The starting design is a 63-residue minibinder whose two helices, joined by a short loop, both lie against the target, a HigA family addiction module antidote protein from Pseudomonadota. All structures and effects described here are a model's predictions, plausible but untested by experiment.

Target sequence: METQRCQTKAPTHPAALLREIVLPELGMTQTELAKYLGISRYAISEIIHERKPIDPDMALRLGQFFGNGARLWLNMQQTYDLWHTEKNKRSEYQKIPQCAVAFQSS

Starting binder sequence: QSEEEKALEEFRSFYEGFSKRIREIVEERYPNASASEKEEIVETILKAVEEVAYEVWYQMYNQ

Computed backbone of the complex, before any changes:
Amino acid sequence: METQRCQTKAPTHPAALLREIVLPELGMTQTELAKYLGISRYAISEIIHERKPIDPDMALRLGQFFGNGARLWLNMQQTYDLWHTEKNKRSEYQKIPQCAVAFQSS
Amino acid sequence: QSEEEKALEEFRSFYEGFSKRIREIVEERYPNASASEKEEIVETILKAVEEVAYEVWYQMYNQ
């Protein structure tokens, strides 16, 4: 009954926002961003190419550099991950029993 | 005030910080561009981030 909403439109991945819009518009390389964030080139490459999720440490670094705080970065990643996980494994989750509520007979 | 209004106010506050920081970076990286060219770069970035932020906010409170 609810599958249409999950399959209508995939949410934007935060790494794609950085890779495809923010960094190109600023003329900033991944190496430059890594330097600003105080992380290795390997670490930023893993994030930018979606091989690793944005975790709280990375979200705090991005939030400090871009002045927007960590929460948006985490929420974007979580929204993306929830959508894809639910879509890919919906039948597995639907087998999990819901906590029963007391029946009332009316 | 509702939790939705507090969340929206929080998003506005972070957006203002992001906007200020993006304008600073654009001034640093494009010192010789016209004011019009710099504003176009800024608007492109801010529009994309705002759309993603709205998408996230919508899913948090309308799912």

The binder's first helix lays F14, F18, I22 and I25 across a largely hydrophobic surface formed by target L26, F65, F66, N68 and L72. Near the turn, binder R29 and Y30 hydrogen-bond to the target backbone between E25 and G27. The second helix runs back past target V22, I21, L17 and M76. This design is the first incumbent, the best so far, and each mutant is made from and compared with the current incumbent.

The first mutant changes E to D at position 10 and R to F at position 29. Binder E10 only grazes target R71, whereas R29 hydrogen-bonds to the backbone of target L26 and G27, lies against L26 and M28, and forms a salt bridge with E32. The predicted effect of the pair on binding is strongly detrimental. D10 has no stable contact, and F29 rests against target M28 and Y36. A phenyl ring cannot replace arginine's hydrogen bonds or charge, which probably explains the loss, though the substitutions are not tested separately.

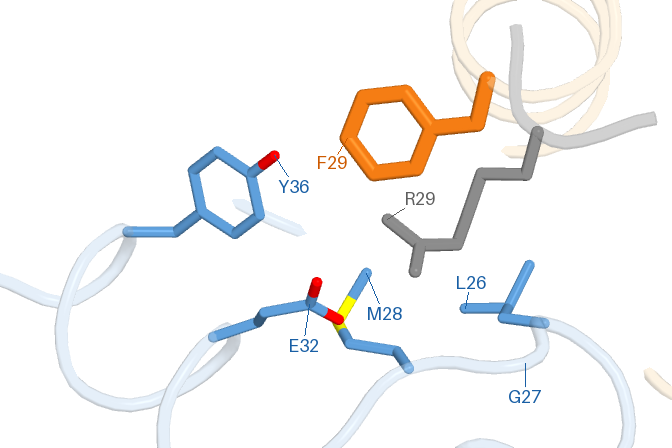
R to F at position 29, with the old side chain gray, the new one orange, and target L26, G27, M28, E32 and Y36 blue. Throughout, dashed lines are the polar contacts of just the one model drawn; a bond that most other predictions lack is treated as absent in the text.

The next mutant changes I to F at position 25 and Q to H at position 59. Binder I25 sits against target L26 and F65, while Q59 brushes target T79. After both substitutions, the binder is predicted to bind as before, and neither is kept. F25 adds target M28 and Y36 to its neighbors, and H59 meets target P11 and T79. Binder R29 loses touch with M28, so some of the new packing may merely replace old.

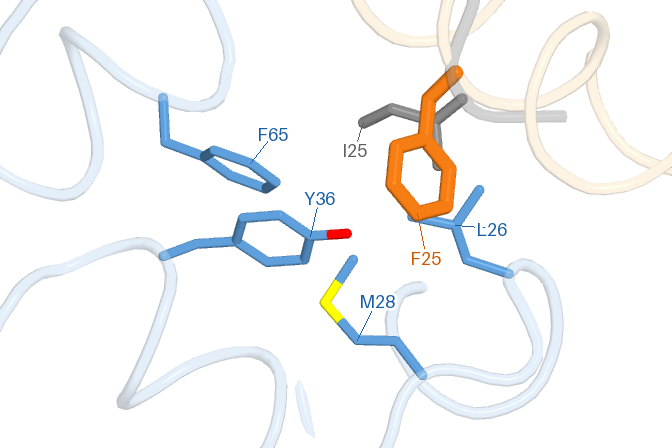
I to F at position 25, among target L26, M28, Y36 and F65.

Another mutant pairs R to M at position 21 with I to L at position 25. Binder R21 hydrogen-bonds to the backbone of target F65 and leans on F66, a helical turn from I25 and its contacts with target L26 and F65. Computed for this pair: essentially unaltered binding, so the incumbent stays. M21 retains the packing but not the hydrogen bond, and L25 touches target L26, F65 and F66. Either that bond contributes little or the new packing compensates.

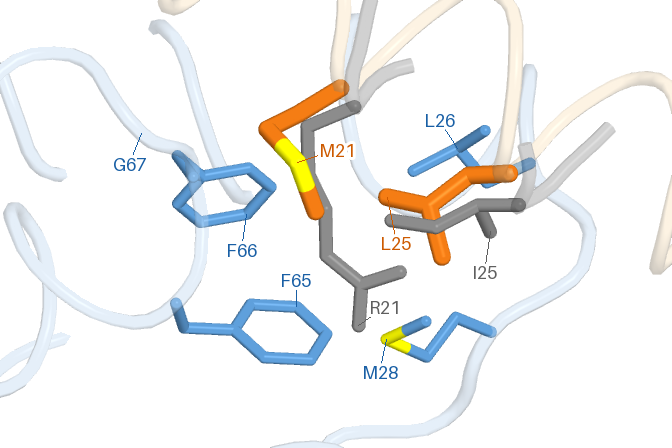
R to M at position 21 and I to L at position 25, near target L26, F65 and F66.

In the loop, Y to N at position 30 replaces a tyrosine that rests on target L26 and hydrogen-bonds to the backbone of E25 and G27. The modelled effect on binding is neutral, and the substitution is not adopted. N30 makes no lasting contact, which suggests that the tyrosine's interactions are worth less than they appear.

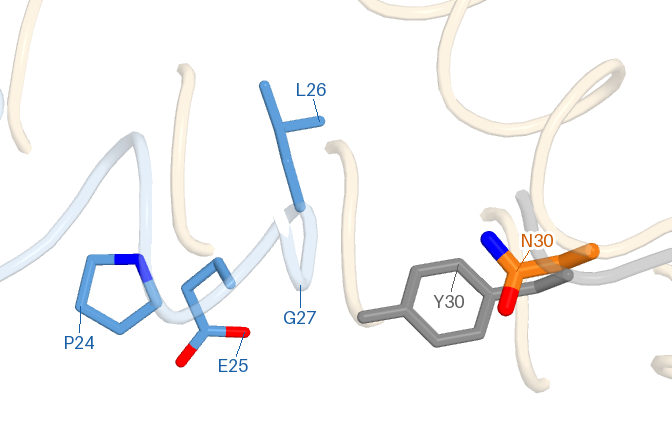
Y to N at position 30, beside target P24, E25, L26 and G27.

The following mutant changes F to M at position 18 and Q to Y at position 59. Binder F18 lies against target F66 and N68, and Q59 scarcely reaches target T79. After these substitutions, the binder is expected to bind tighter, and this mutant becomes the incumbent. M18 keeps the same partners, while Y59 settles against target P11, T79 and W83 and hydrogen-bonds to the backbone of K9. An aromatic ring with a polar tip suits a site offering proline, tryptophan and accessible backbone. That is a plausible source of the gain, but its share cannot be separated from the methionine's.

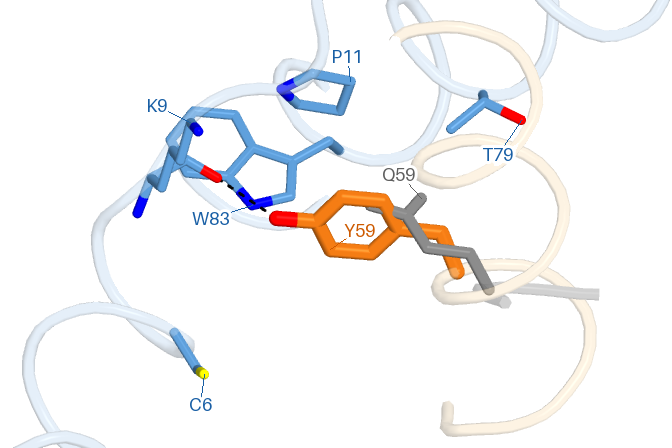
Q to Y at position 59, with target K9, P11, T79 and W83.

Midway along the second helix, A to L at position 48 enlarges a residue that touches target I21. The computation gives weaker binding to the target, and alanine stays. L48 still contacts only I21. The helix probably passes so close here that a methyl group fills the available space.

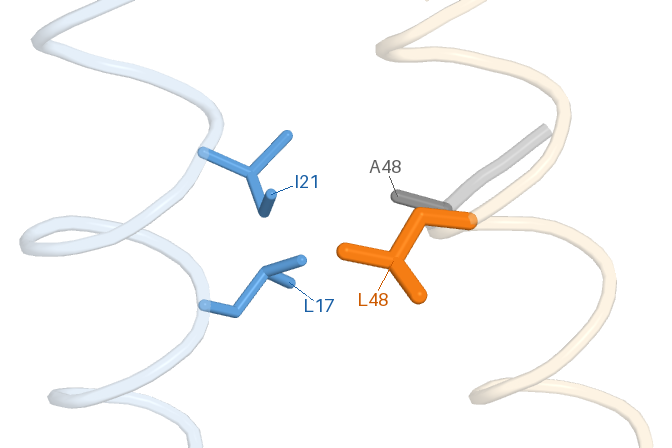
A to L at position 48, near target L17 and I21.

On the first helix, F to A at position 14 removes a ring that, in the incumbent, lies against target N68 and R71. The predicted effect on binding is favorable, and A14 joins M18 and Y59 in a new incumbent. The alanine touches only N68. The contacts alone do not explain the gain, although a bulky ring may crowd these polar target residues or shield them from water.

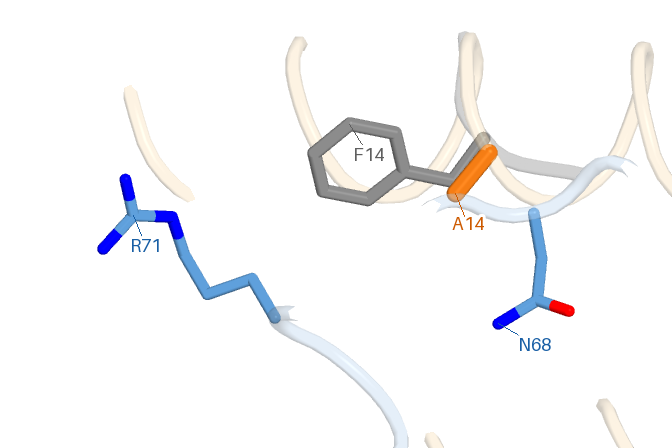
F to A at position 14, beside target N68 and R71.

The next mutant changes Q to M at position 1 and Y to D at position 58, where neither old residue has a steady partner on the target. After both, the modelled binder likely binds as before, and the incumbent stands. The new residues are equally unengaged. Neighboring binder Y59, however, gives up target P11 and its hydrogen bond to K9, and picks up target L82.

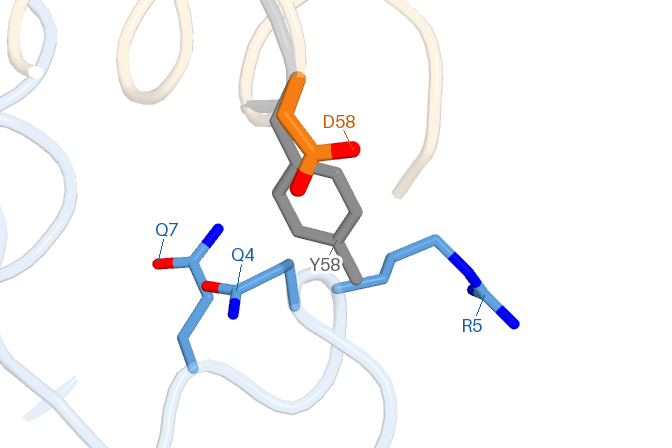
Y to D at position 58, with target Q4, R5 and Q7.

Taken alone, Y to D at position 58 replaces the same uninvolved tyrosine. Computed binding is unaltered, and the substitution is set aside. D58 finds no partner, and binder Y59 makes the same exchange of contacts, so that shift does not require the change at position 1.

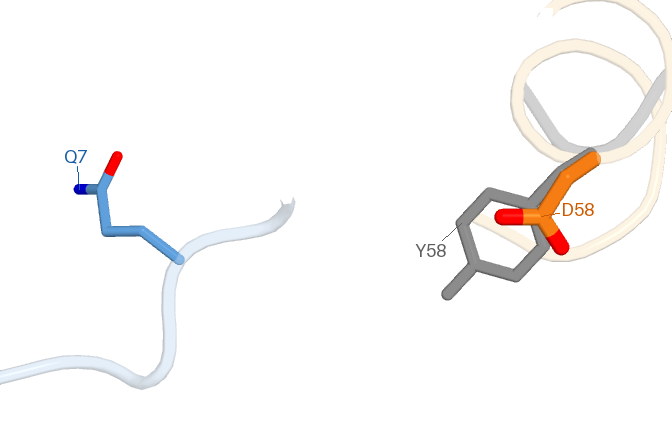
Y to D at position 58, shown with target Q7.

Early in the second helix, I to Y at position 41 alters a residue resting on target E25. The predicted effect is neutral, and isoleucine remains. Y41 also rests on E25, while binder R29 loses its packing against target L26. The larger ring apparently finds nothing further to grip.

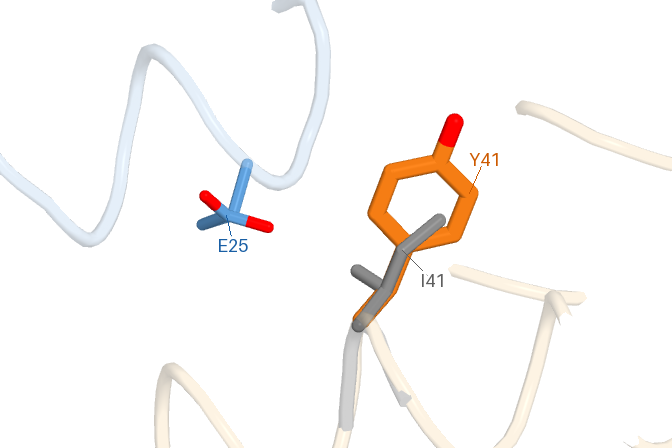
I to Y at position 41, next to target E25.

Y to F at position 30 removes the hydroxyl from the loop tyrosine, which bonds to the backbone of target E25 and G27 and touches L26. After this substitution, the binder is expected to bind much as before, leaving the incumbent in place. F30 keeps the L26 contact without the hydrogen bonds. Elsewhere, binder F11 gains target L72, and binder R29 stops packing against L26. Exposed hydrogen bonds may yield little here because water can satisfy the same groups.

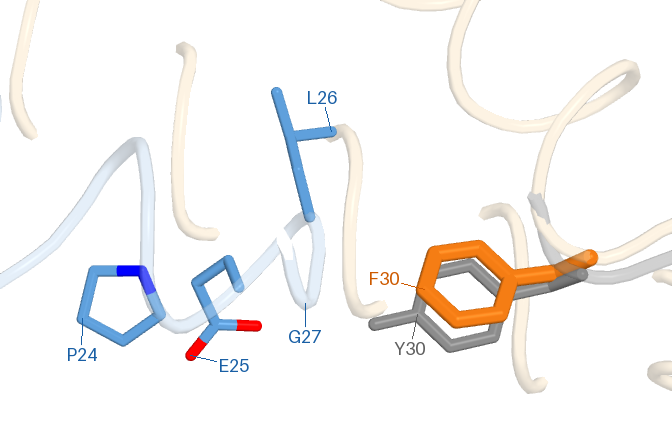
Y to F at position 30, alongside target P24, E25, L26 and G27.

Another mutant changes E to R at position 16 and V to T at position 49. Binder E16 has no regular contact, and V49 now only skims target L17 and L72. Computed for the two together: unaltered binding, and neither is retained. R16 stays clear of the target, which probably explains why reversing the charge is tolerated. T49 meets target L17, and binder F11 and A53 reach target L72.

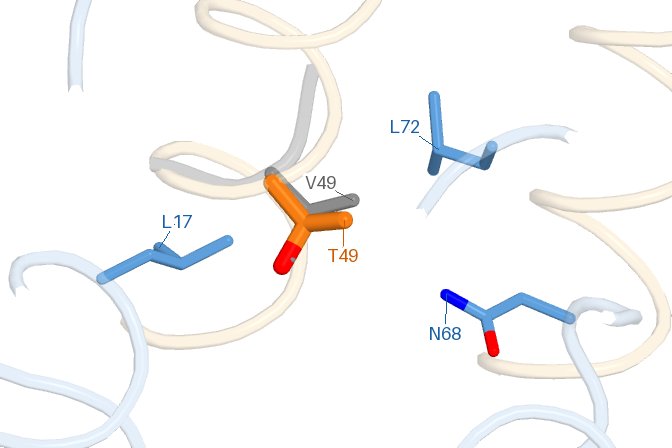
V to T at position 49, among target L17, N68 and L72.

By itself, V to T at position 49 puts a hydroxyl where valine lightly touches target L17 and L72. The modelled effect on binding is again neutral, and valine stays. T49 lies against L17, and binder A53 against L72. Threonine's similar branched shape seems sufficient.

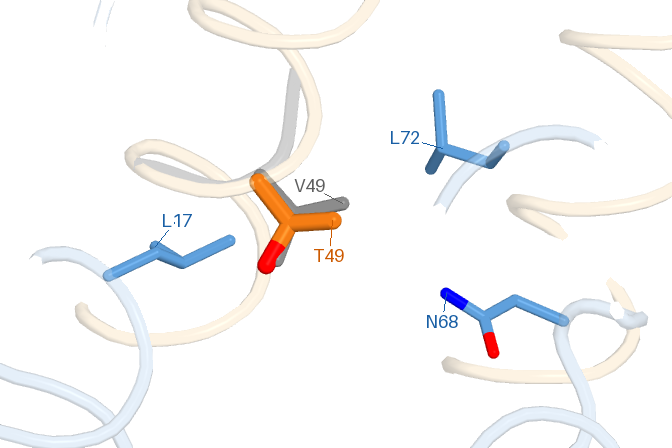
V to T at position 49 as a single substitution, with target L17, N68 and L72.

The next mutant changes G to Y at position 17 and R to A at position 29. Binder G17 grazes target F66 and G67, while R29 engages target L26, G27, M28 and E32. After these substitutions, the binder is predicted to bind more loosely, and both are discarded. Y17 makes no firmer contact than glycine, A29 keeps only a faint touch on L26, and binder I45 loses target V22. The missing salt bridge and hydrogen bonds are the likely cause, as in the first mutant, though position 29 again does not change alone.

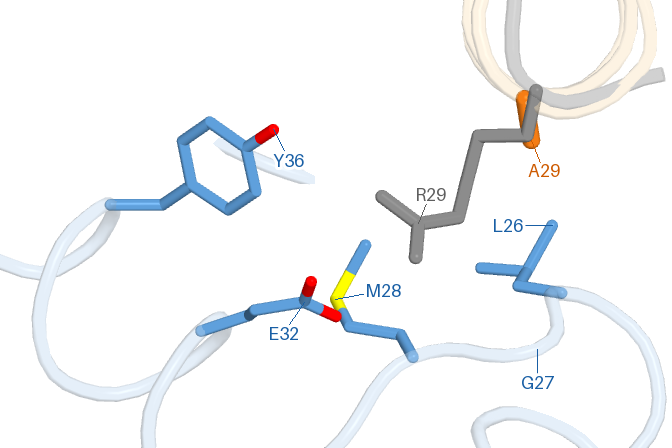
R to A at position 29, with target L26, G27, M28, E32 and Y36.

Y to N at position 58 puts an uncharged amide in place of the tyrosine, which has no stable target contact. Computed binding is unchanged, as is the incumbent. N58 is also unengaged, binder V49 gains target L17, and binder Y59 again trades target K9 and P11 for L82. Since aspartate causes the same trade, it probably follows from losing the ring and not from adding charge.

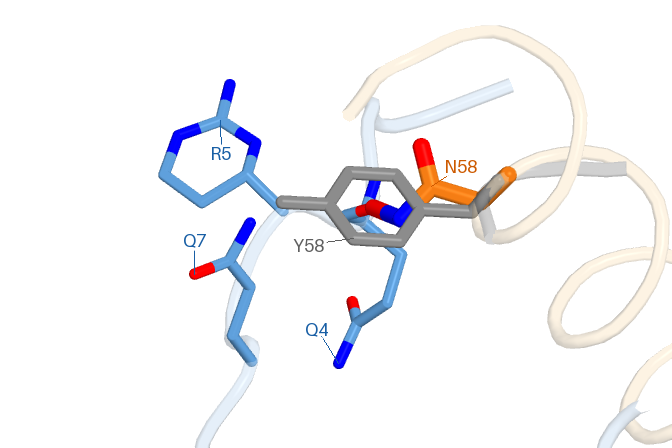
Y to N at position 58, with target Q4, R5 and Q7.

Another mutant combines Y to F at position 30 with M to Q at position 60. Binder Y30 contacts target E25 through G27, and M60 just brushes target N75. The predicted effect on binding is neutral, and the pair is not adopted. F30 retains only target L26, and Q60 has no lasting contact. Binder V49 gains target L17, while binder R29 loses its packing on L26. Neither the hydroxyl nor the methionine appears to matter much.

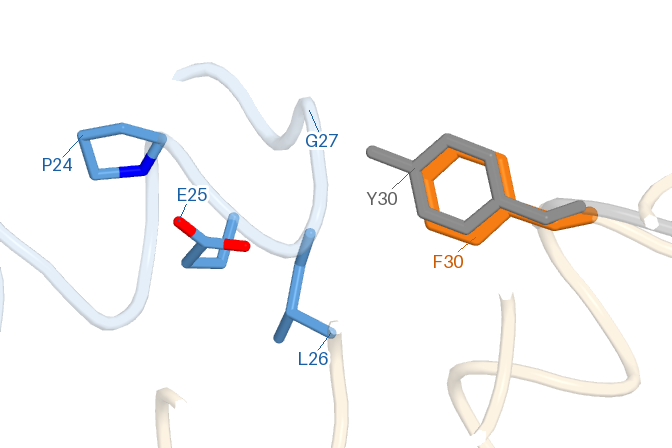
Y to F at position 30, near target P24, E25, L26 and G27.

The best design overall carries F to A at position 14, F to M at position 18 and Q to Y at position 59. It is predicted to bind far better than the starting design, and its interface is modelled with confidence.

Final binder sequence: QSEEEKALEEFRSAYEGMSKRIREIVEERYPNASASEKEEIVETILKAVEEVAYEVWYYMYNQ

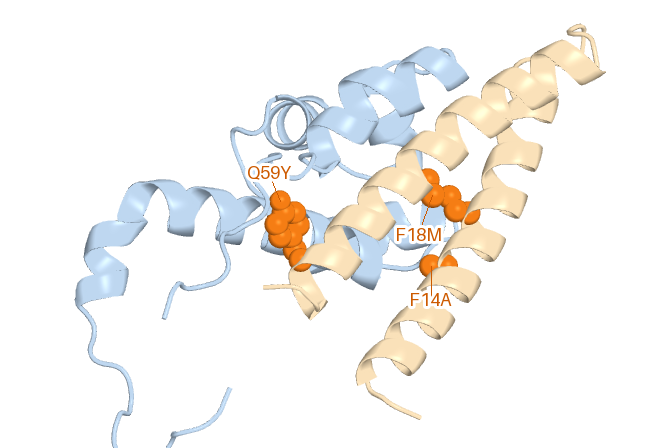
The whole final complex, with the target pale blue, the binder pale orange, and side chains that differ from the start as orange spheres.

The predictions favor a binder with a hydrophobic middle and polar anchors toward either end. In the middle, binder M18, I22, I25 and I45 cover the surface around target L26, F65 and F66, while binder V52 and V56 continue the strip over target M76. At one end, position 29 appears to need arginine, which reaches both target E32 and the nearby backbone. At the other, tyrosine at position 59, favored together with methionine at 18, lies against target T79 and W83. The model also shows binder E55 hydrogen-bonded to target T12 and binder E10 paired with target R71, though their worth is not isolated.

Alanine is preferred at binder position 14, facing target N68, and at position 48, facing target I21. Binder positions 1, 16, 21, 25, 30, 41, 49, 58 and 60 tolerate the substitutions tried without predicted gain. The predictions advise against bulky hydrophobic side chains at positions 14 and 48, against trading R29 for a nonpolar residue, and against assuming that every added contact tightens binding.